Student: How does an antibody grip a surface crowded with carboxylates and arginines, groups that are already comfortable in water?

Tutor: It has to replace the water it displaces with suitable partners, while covering what nonpolar surface it can. That is the problem on this largely helical site of an MTH1187 family thiamine-binding protein from a candidate division Zixibacteria bacterium. All structures and binding changes here are computer predictions, with no laboratory measurement behind them.

Student: The target sequence is: MLIEFSTYPIGESSSLSKAVSEVIDIIDRSGLSYKTHAMGTVVEGEWDELMQLIRTCHFHLRDKFDRVATRIVIDDRRDAVNRLEGKLDTIEKRLGRQIRK

The starting antibody Fv is: VH: EVQLVQSGPELKKPGASVKVSCKASGYTFTSSLMNWVRQAPGQGLEWMGWIRVGRGKPTYADDFKGRFVFSLDTSVSTAYLQISSLKAEDTAVYYCERNPFLSNWGQGTLVTVSS VL: DIQVTQSPSSLSASVGDRVTITCITSTDNIYLLNWYQQKPGKVPKLLISGTTYLQPGVPSRFSGSGSGTDFTLTISSLQPEDVATYYCLQFTKTGDTFGQGTKVEIK

Predicted complex (target, then binder):
């Protein structure tokens, strides 16, 4: 299962980069396969571990900030594995060339 | 179903080495980390550190930097704990544990160090 | 590094009693706090993750609470099968630390 999520404090300009870096650190320490991009982080895992990761990140910030926004997109496909790399490889196969990752 | 199956008990003399294995099944081994936990007889649990499956260097708790080495063989979905220069105080049960979000524990491996 | 003080170290209570076990962390900058149960001769079992999230199959008499540096595991009505040693685990940026454990017995 793939999720893309982001979590960040609302109304905090000076603390935003620190807050986002702590969230990424929690994701990194979970040991789950992930890729971070400008709009959030894509993580691969099973439902319960992904939901617990999101919960952990959200409440870590909520403990420090009065208002936290969290967005979650879930891409769940039966019998799919290694989707972080497979999605890009499928596109390259159709295009017949490598694309910038 | 997730299973972590550890190697059998070891009886060693001081100064020897031991390698404990932890074979994983029932999940994507390359998408998680493996923790190692020690429990000396009659004592509490001690976190030893972790190794990320798929990337990164091992992380060791301060008391386990030196003689303790974590490694992986992804071709057989197995994590290893190697202890060199064994001491009597290394006598303990050694557990592998998956990740802190969905805990799955190995059955433990008793390592006994005696002369 | 970071210390976790678990209390009490042992307790004895009657069936049906409310039991409370506490963990006090040396820092309020923790990512996760877990509670584990280890029955005599058995491997440890995760009861509660993330301070309050009860694991599947764990009886509802178990609950967790706390924030900052103070964390609590509660057994609302102690049962004979709850005889075990209970551990908290603090998960931080630099590593994990178990509490010393609390041995729970029936008197």
């Amino acid at each position: 299962m793939l999720i893309e999520f982001s979590t960040y404090p609302i109304g905090e300009s000076s603390s935003l980069s620190k807050a986002v870096s702590e969230v990424i650190d929690i994701i990194d320490r979970s040991g789950l396969s992930y890729k971070t991009h400008a709009m959030g982080t894509v993580v691969e895992g099973e439902w319960d571990e992904l939901m617990q990761l999101i919960r952990t990140c959200h409440f870590h910030l909520r403990d420090k900030f009065d208002r936290v926004a969290t967005r979650i997109v879930i891409d769940d496909r039966r019998d799919a594995v290694n989707r972080l790399e497979g999605k890009l490889d499928t596109i390259e196969k159709r295009l017949g060339r490598q694309i910038r990752k | 179903e997730v299973q972590l199956v550890q190697s059998g008990p070891e009886l060693k003399k001081p100064g020897a080495s031991v390698k404990v294995s932890c074979k994983a099944s029932g999940y994507t081994f390359t998408s998680s980390l493996m923790n190692w936990v020690r429990q000396a007889p009659g004592q509490g649990l001690e976190w030893m550190g972790w190794i990320r499956v798929g990337r990164g260097k091992p992380t060791y708790a301060d008391d386990f930097k030196g003689r303790f080495v974590f490694s992986l063989d992804t071709s057989v979905s197995t994590a290893y704990l190697q202890i060199s220069s064994l001491k009597a105080e290394d006598t303990a049960v050694y557990y592998c544990e998956r990740n802190p979000f969905l805990s799955n524990w190995g059955q433990g491996t008793l390592v006994t160090v005696s002369s | 590094d970071i210390q976790v003080t678990q209390s009490p170290s042992s307790l004895s209570a009657s069936v049906g009693d409310r039991v409370t076990i506490t963990c006090i962390t040396s820092t309020d900058n923790i990512y996760l706090l877990n509670w584990y149960q280890q029955k005599p001769g058995k491997v440890p079992k995760l009861l509660i993750s993330g301070t309050t999230y009860l694991q599947p199959g764990v009886p509802s008499r178990f609950s967790g609470s706390g924030s900052g540096t103070d964390f609590t595991l509660t057994i609302s009505s102690l049962q004979p099968e709850d005889v075990a040693t209970y551990y908290c685990l603090q998960f931080t940026k630099t590593g994990d630390t178990f509490g010393q454990g609390t041995k729970v017995e029936i008197k």

Numbering is sequential along each chain, with HC for heavy and LC for light. What does HC S31V+F101N do?

Tutor: HC S31 grazes target residues 31 to 33, while F101 in CDR-H3 rests against target S30, Q52, L53 and T56. The mutant underperforms the start badly in silico and has no reliable pose. Trading a broad ring for a small amide may remove an anchor, though valine could share the blame.

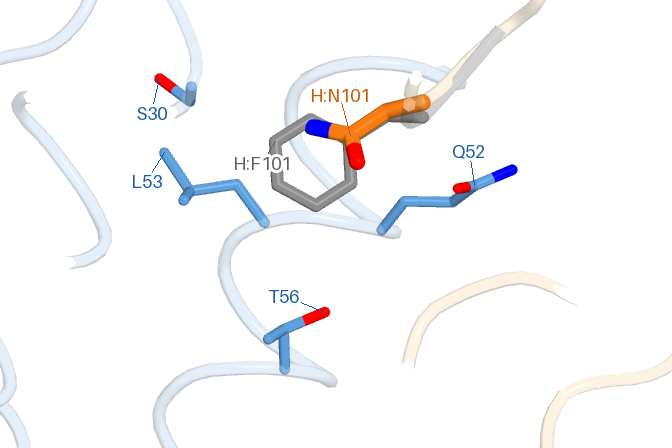
HC F101N is shown near target S30, Q52, L53 and T56, with the old side chain gray, the new one orange and target residues blue. Throughout, dashed lines are the polar contacts of just the one model drawn; the discussion ignores those that don't recur across predictions.

Student: What about HC S31I with LC L32P? That leucine touches target T56.

Tutor: The modelled interaction gets weaker. Isoleucine reaches target E44 and G45 and proline still meets T56, but LC N29 and Y31 lose contacts. Proline may distort their loop, CDR-L1.

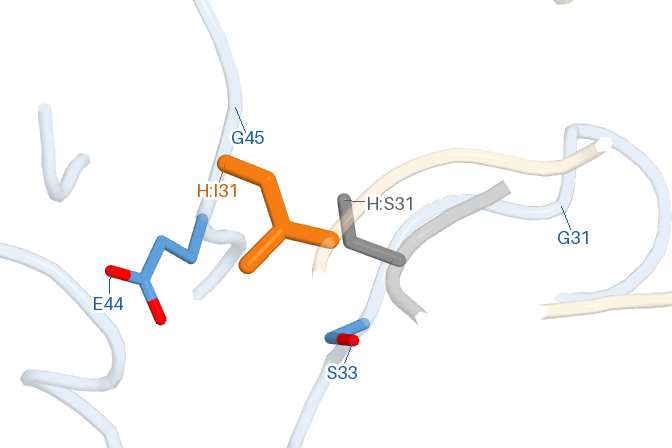
HC S31I is shown with target G31, S33, E44 and G45.

Student: In LC G50F+F91L, the glycine's backbone starts out hydrogen-bonded to target R55, and the phenylalanine lies against target R29. How does it fare?

Tutor: It is expected to reduce affinity. The new ring finds target I26 and T56 and leucine stays on R29, but LC N29 loses its bond to target K64. Perhaps the added bulk nudges the light chain aside.

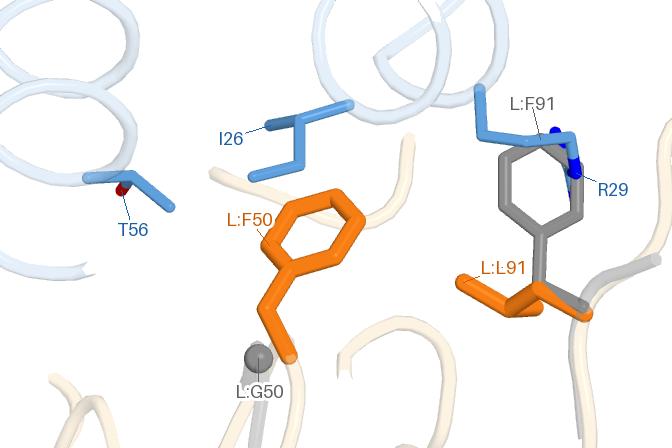
LC G50F+F91L is shown near target I26, R29 and T56, with the old binder overlaid on the new pose.

Student: And HC R98K+L102N? R98 pairs with target E49, and L102 covers target D48 and E49.

Tutor: The prediction hardly moves. Lysine preserves the salt bridge, while asparagine only brushes E49. Either positive side chain seems to serve.

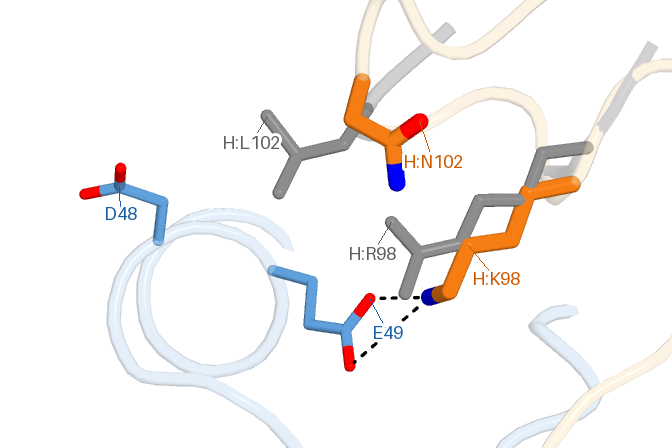
HC R98K+L102N is shown beside target D48 and E49.

Student: What of HC R55K with LC Y53D? The arginine pairs with target D28, and the tyrosine skims target Q52 and R55.

Tutor: Together they are expected to hurt. Aspartate gains a salt bridge to target R55, but lysine finds no lasting partner. Arginine's longer, forked tip may suit D28 better, or the new bridge may not repay the cost of shedding water.

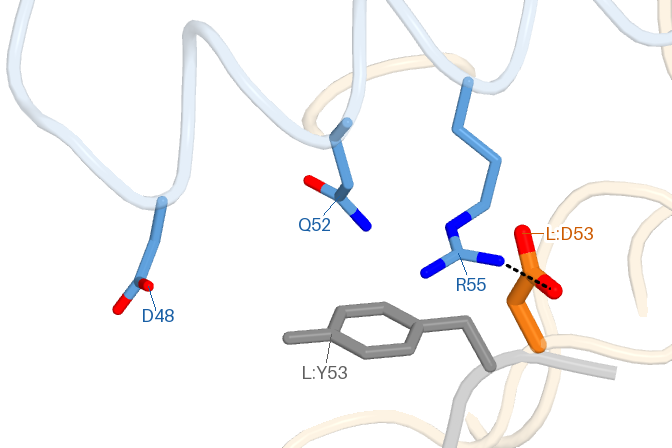
LC Y53D is shown with target D48, Q52 and R55.

Student: Suppose HC F101Y and LC F91Y add hydroxyls to the rings by target Q52 and R29, respectively?

Tutor: Predicted affinity stays about level. HC Y101 keeps much of its packing, and LC Y91 hydrogen-bonds to the R29 backbone. An extra bond may merely replace one made with water.

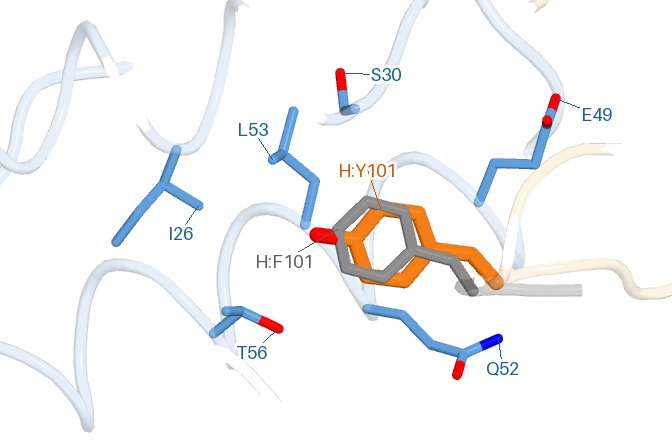
HC F101Y is shown among target I26, S30, E49, Q52, L53 and T56.

Student: How about HC S31N with LC F91I, changing the serine that grazes the target loop and the ring on target R29?

Tutor: This outperforms the start in silico and becomes the best design so far. Asparagine packs against target L32 and hydrogen-bonds to S33 and the backbones of S33 and E44, while isoleucine scarcely reaches R29. An amide both donates and accepts hydrogen bonds, which suits exposed backbone, so it is the likelier contributor, though neither replacement appears alone.

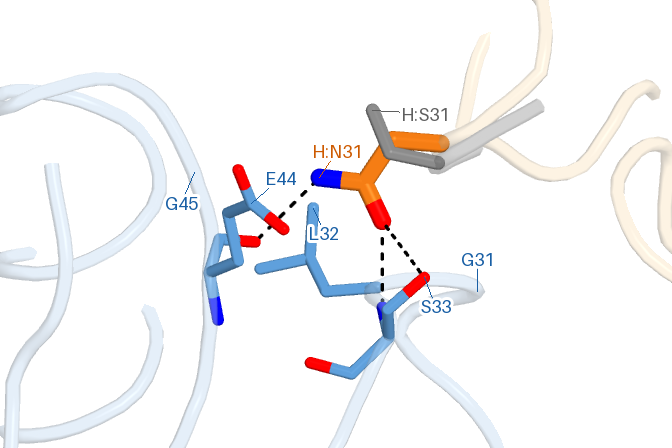
HC S31N is shown with target G31, L32, S33, E44 and G45.

Student: On that design, what does HC S32Y with LC G95D do? The serine shares a backbone bond with target G31, and the glycine is just within reach of target R29.

Tutor: The mutant underperforms in silico. Tyrosine bonds to target E49, but neighboring HC N31 has its contacts rearranged, and aspartate gains no bridge to R29. The large ring may disturb the asparagine's fit.

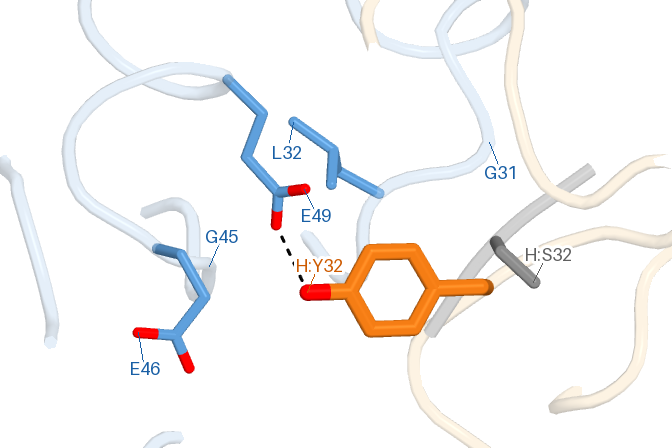
HC S32Y is shown near target G31, L32, G45, E46 and E49.

Student: And LC L32P+Y53F? The leucine sits on target T56, and the tyrosine now on target Q52 and R55.

Tutor: Modelled binding weakens. Phenylalanine keeps only R55, and proline holds T56 while LC N29 loses a bond to target E22. Both mutants containing this proline fall behind with altered CDR-L1 contacts, making it the suspect.

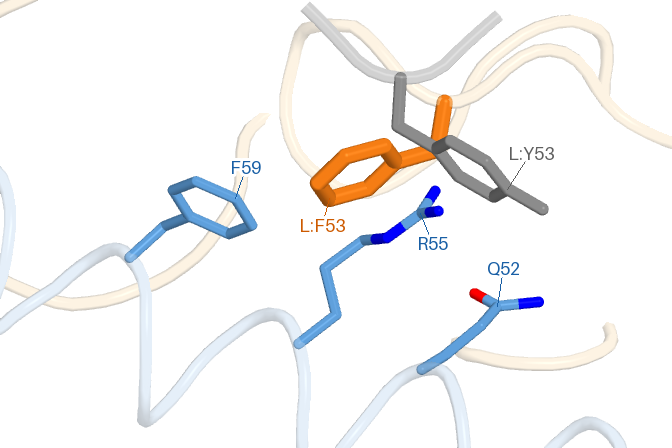
LC Y53F is shown with target Q52, R55 and F59.

Student: What happens with HC S32D+F101A, at the backbone link to target G31 and the ring spanning target S30, Q52, L53 and T56?

Tutor: Expected affinity drops sharply, and the pose shifts. Alanine reaches only S30, aspartate has no stable contact, and HC N31 loses its bonds to target S33. Lost packing and an added acid near an acidic surface could both contribute.

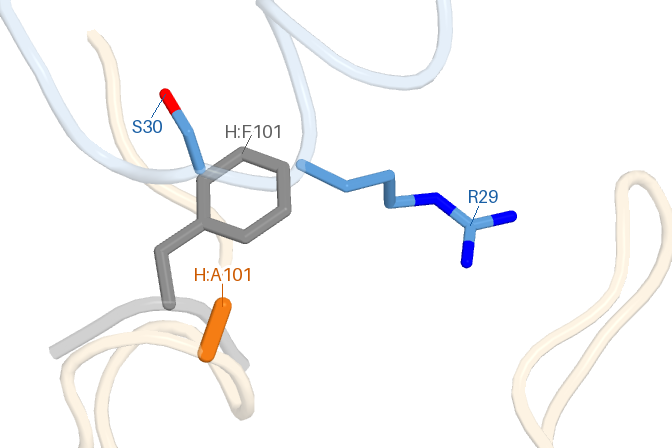
HC F101A is shown near target R29 and S30, with the old binder overlaid on the new pose.

Student: HC R52L+R98E changes the arginines paired with target D28 and E49. What follows?

Tutor: The modelled interaction gets far weaker. Leucine hardly meets D28, and glutamate puts negative charge beside E49. Losing two salt bridges and adding repulsion is the probable cause.

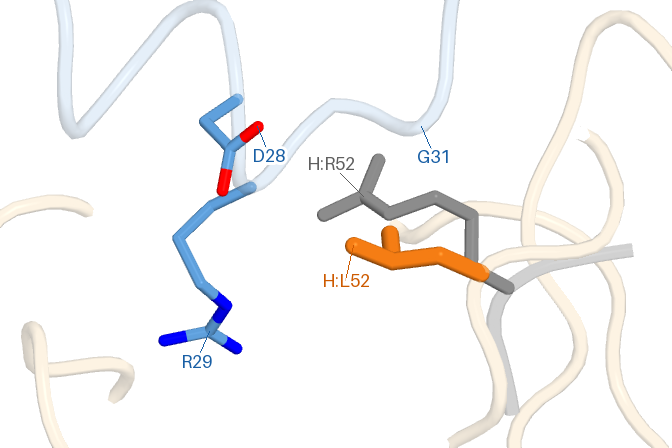
HC R52L is shown with target D28, R29 and G31.

Student: What about HC N31Q with LC K93I? The asparagine bonds to target S33 and E44, and the lysine is loosely beside target D25 and R29.

Tutor: They are expected to hurt a great deal. The pose moves, glutamine only skims the target loop, and isoleucine only skims D25. One extra methylene may misplace the amide, although removing a positive charge near D25 could matter too.

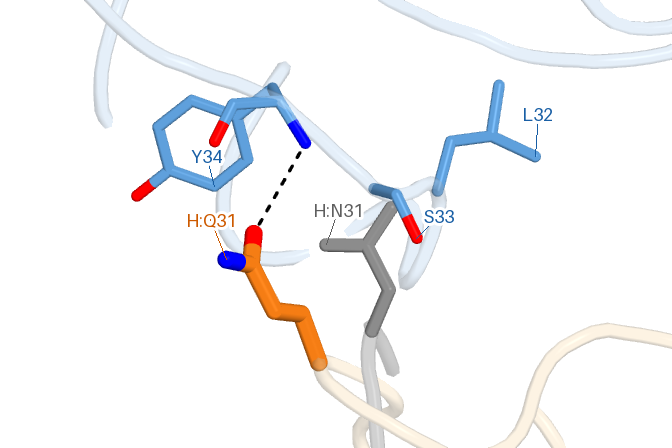
HC N31Q is shown near target L32, S33 and Y34, with the old binder overlaid on the new pose.

Student: And HC F101P with LC Y31L? The phenylalanine covers its patch around target Q52, and the tyrosine bonds to target D25 while touching I26 and H60.

Tutor: The pair is expected to enhance affinity, and is now the best design so far. Proline touches just Q52, while leucine lies on D25 and bonds to H60 through its backbone. HC T28 also gains bonds to target E46. The contacts don't fully explain the gain, but proline may stiffen CDR-H3 in a way that alanine and asparagine cannot.

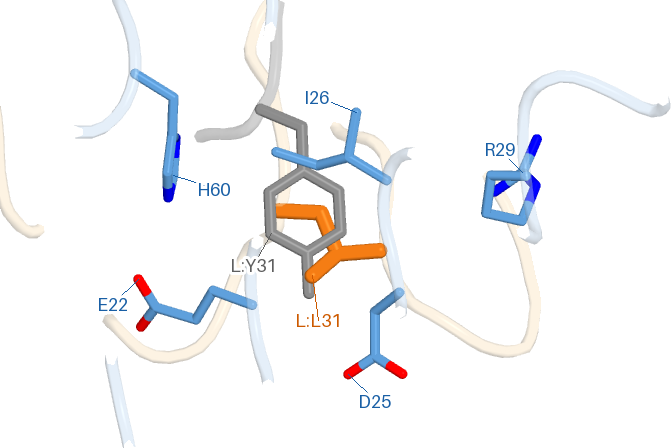
LC Y31L is shown with target E22, D25, I26, R29 and H60.

Student: What if HC L33A+P101F brings the ring back? The leucine touches target G31, and the proline target Q52.

Tutor: There is no clear change in silico. Alanine still meets G31, and phenylalanine spreads over target I26, S30, Q52 and T56. Unless the effects cancel, either ring works, hinting that LC L31 contributes to the preceding gain.

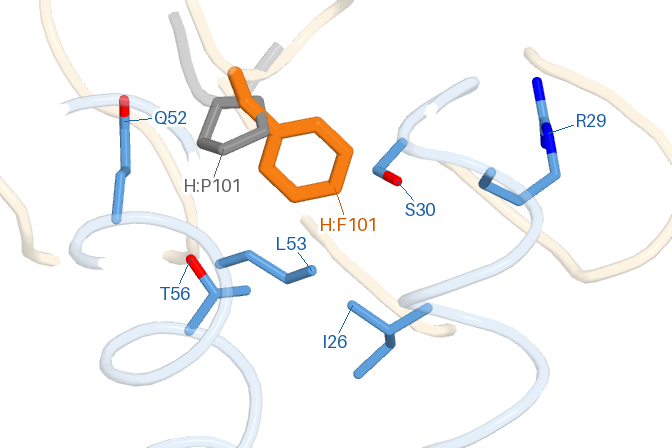
HC P101F is shown among target I26, R29, S30, Q52, L53 and T56.

Student: How does HC L33M with LC G95N compare, altering the leucine on target G31 and the glycine at the fringe of target R29?

Tutor: It roughly ties with the best design so far in the predictions. Methionine keeps the G31 contact and asparagine remains peripheral, so both positions look tolerant.

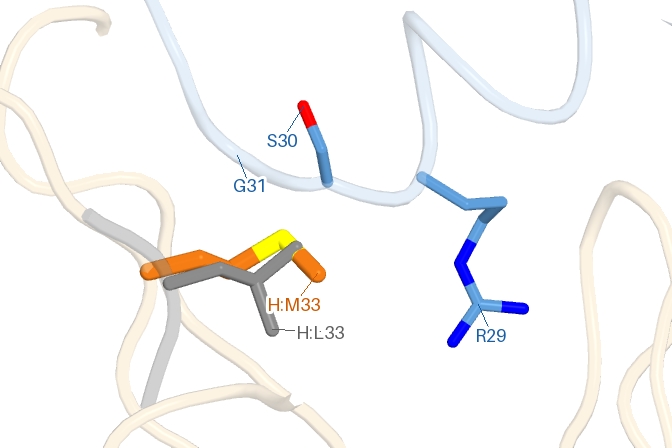
HC L33M is shown beside target R29, S30 and G31.

Student: And HC T28V with LC G95L? The threonine bonds twice to target E46, and the glycine barely reaches target R29.

Tutor: The modelled interaction is essentially unchanged. Valine gives up both bonds, and leucine adds little at R29. Those bonds may be worth little because water can substitute for them.

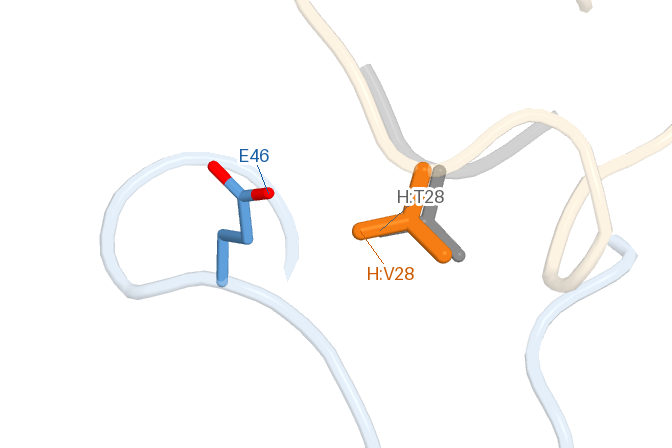
HC T28V is shown next to target E46.

Student: What does HC P100L+L102I do? The proline has no consistent contact, and the leucine rests on target D48, E49 and Q52.

Tutor: It outperforms the best design so far in silico and takes its place. The new leucine packs against target R29 and S30, while isoleucine keeps the same three partners. Covering unused surface, perhaps including the arginine's hydrocarbon stem, is the likeliest reason, though the two replacements are not separated.

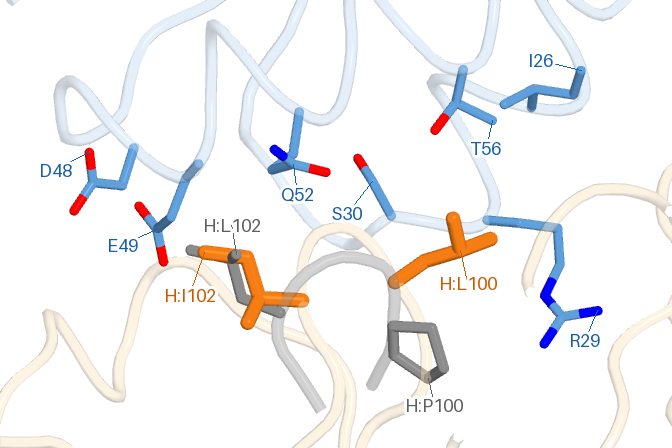
HC P100L+L102I is shown with target I26, R29, S30, D48, E49, Q52 and T56.

Student: Which design comes out best overall?

Tutor: That one, which far outperforms the start in silico and has a confidently predicted interface. It carries HC S31N+P100L+F101P+L102I and LC Y31L+F91I.

Its sequence is: VH: EVQLVQSGPELKKPGASVKVSCKASGYTFTNSLMNWVRQAPGQGLEWMGWIRVGRGKPTYADDFKGRFVFSLDTSVSTAYLQISSLKAEDTAVYYCERNLPISNWGQGTLVTVSS VL: DIQVTQSPSSLSASVGDRVTITCITSTDNILLLNWYQQKPGKVPKLLISGTTYLQPGVPSRFSGSGSGTDFTLTISSLQPEDVATYYCLQITKTGDTFGQGTKVEIK

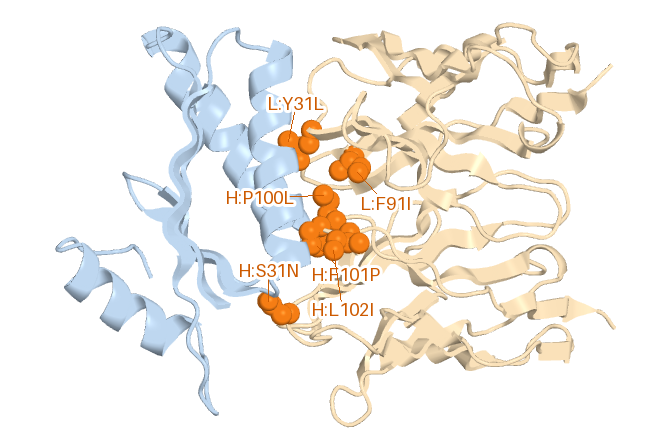
The final complex is shown with the target pale blue, the binder pale orange and side chains that differ from the start as orange spheres.

Student: So what does this target want from a binder?

Tutor: The predictions favor matched charges: arginine at HC 52 for target D28, arginine or lysine at HC 98 for target E49, and LC K93 and D96 facing target D25 and R29. They favor asparagine at HC 31 for the backbone around target S33, with small serine beside it at HC 32. For packing, they favor leucine at HC 100 over target R29 and S30, proline or an aromatic ring at HC 101, and leucines at LC 31 and 32 against the target helices. HC 28, HC 33 and LC 95 look more forgiving.

Since the replacements come in pairs, the cautions are inferences. The predictions argue against an acid facing target E49, shortening the arginine at HC 55, proline at LC 32, bulk at HC 32 or LC 50, glutamine at HC 31, and alanine or asparagine at HC 101.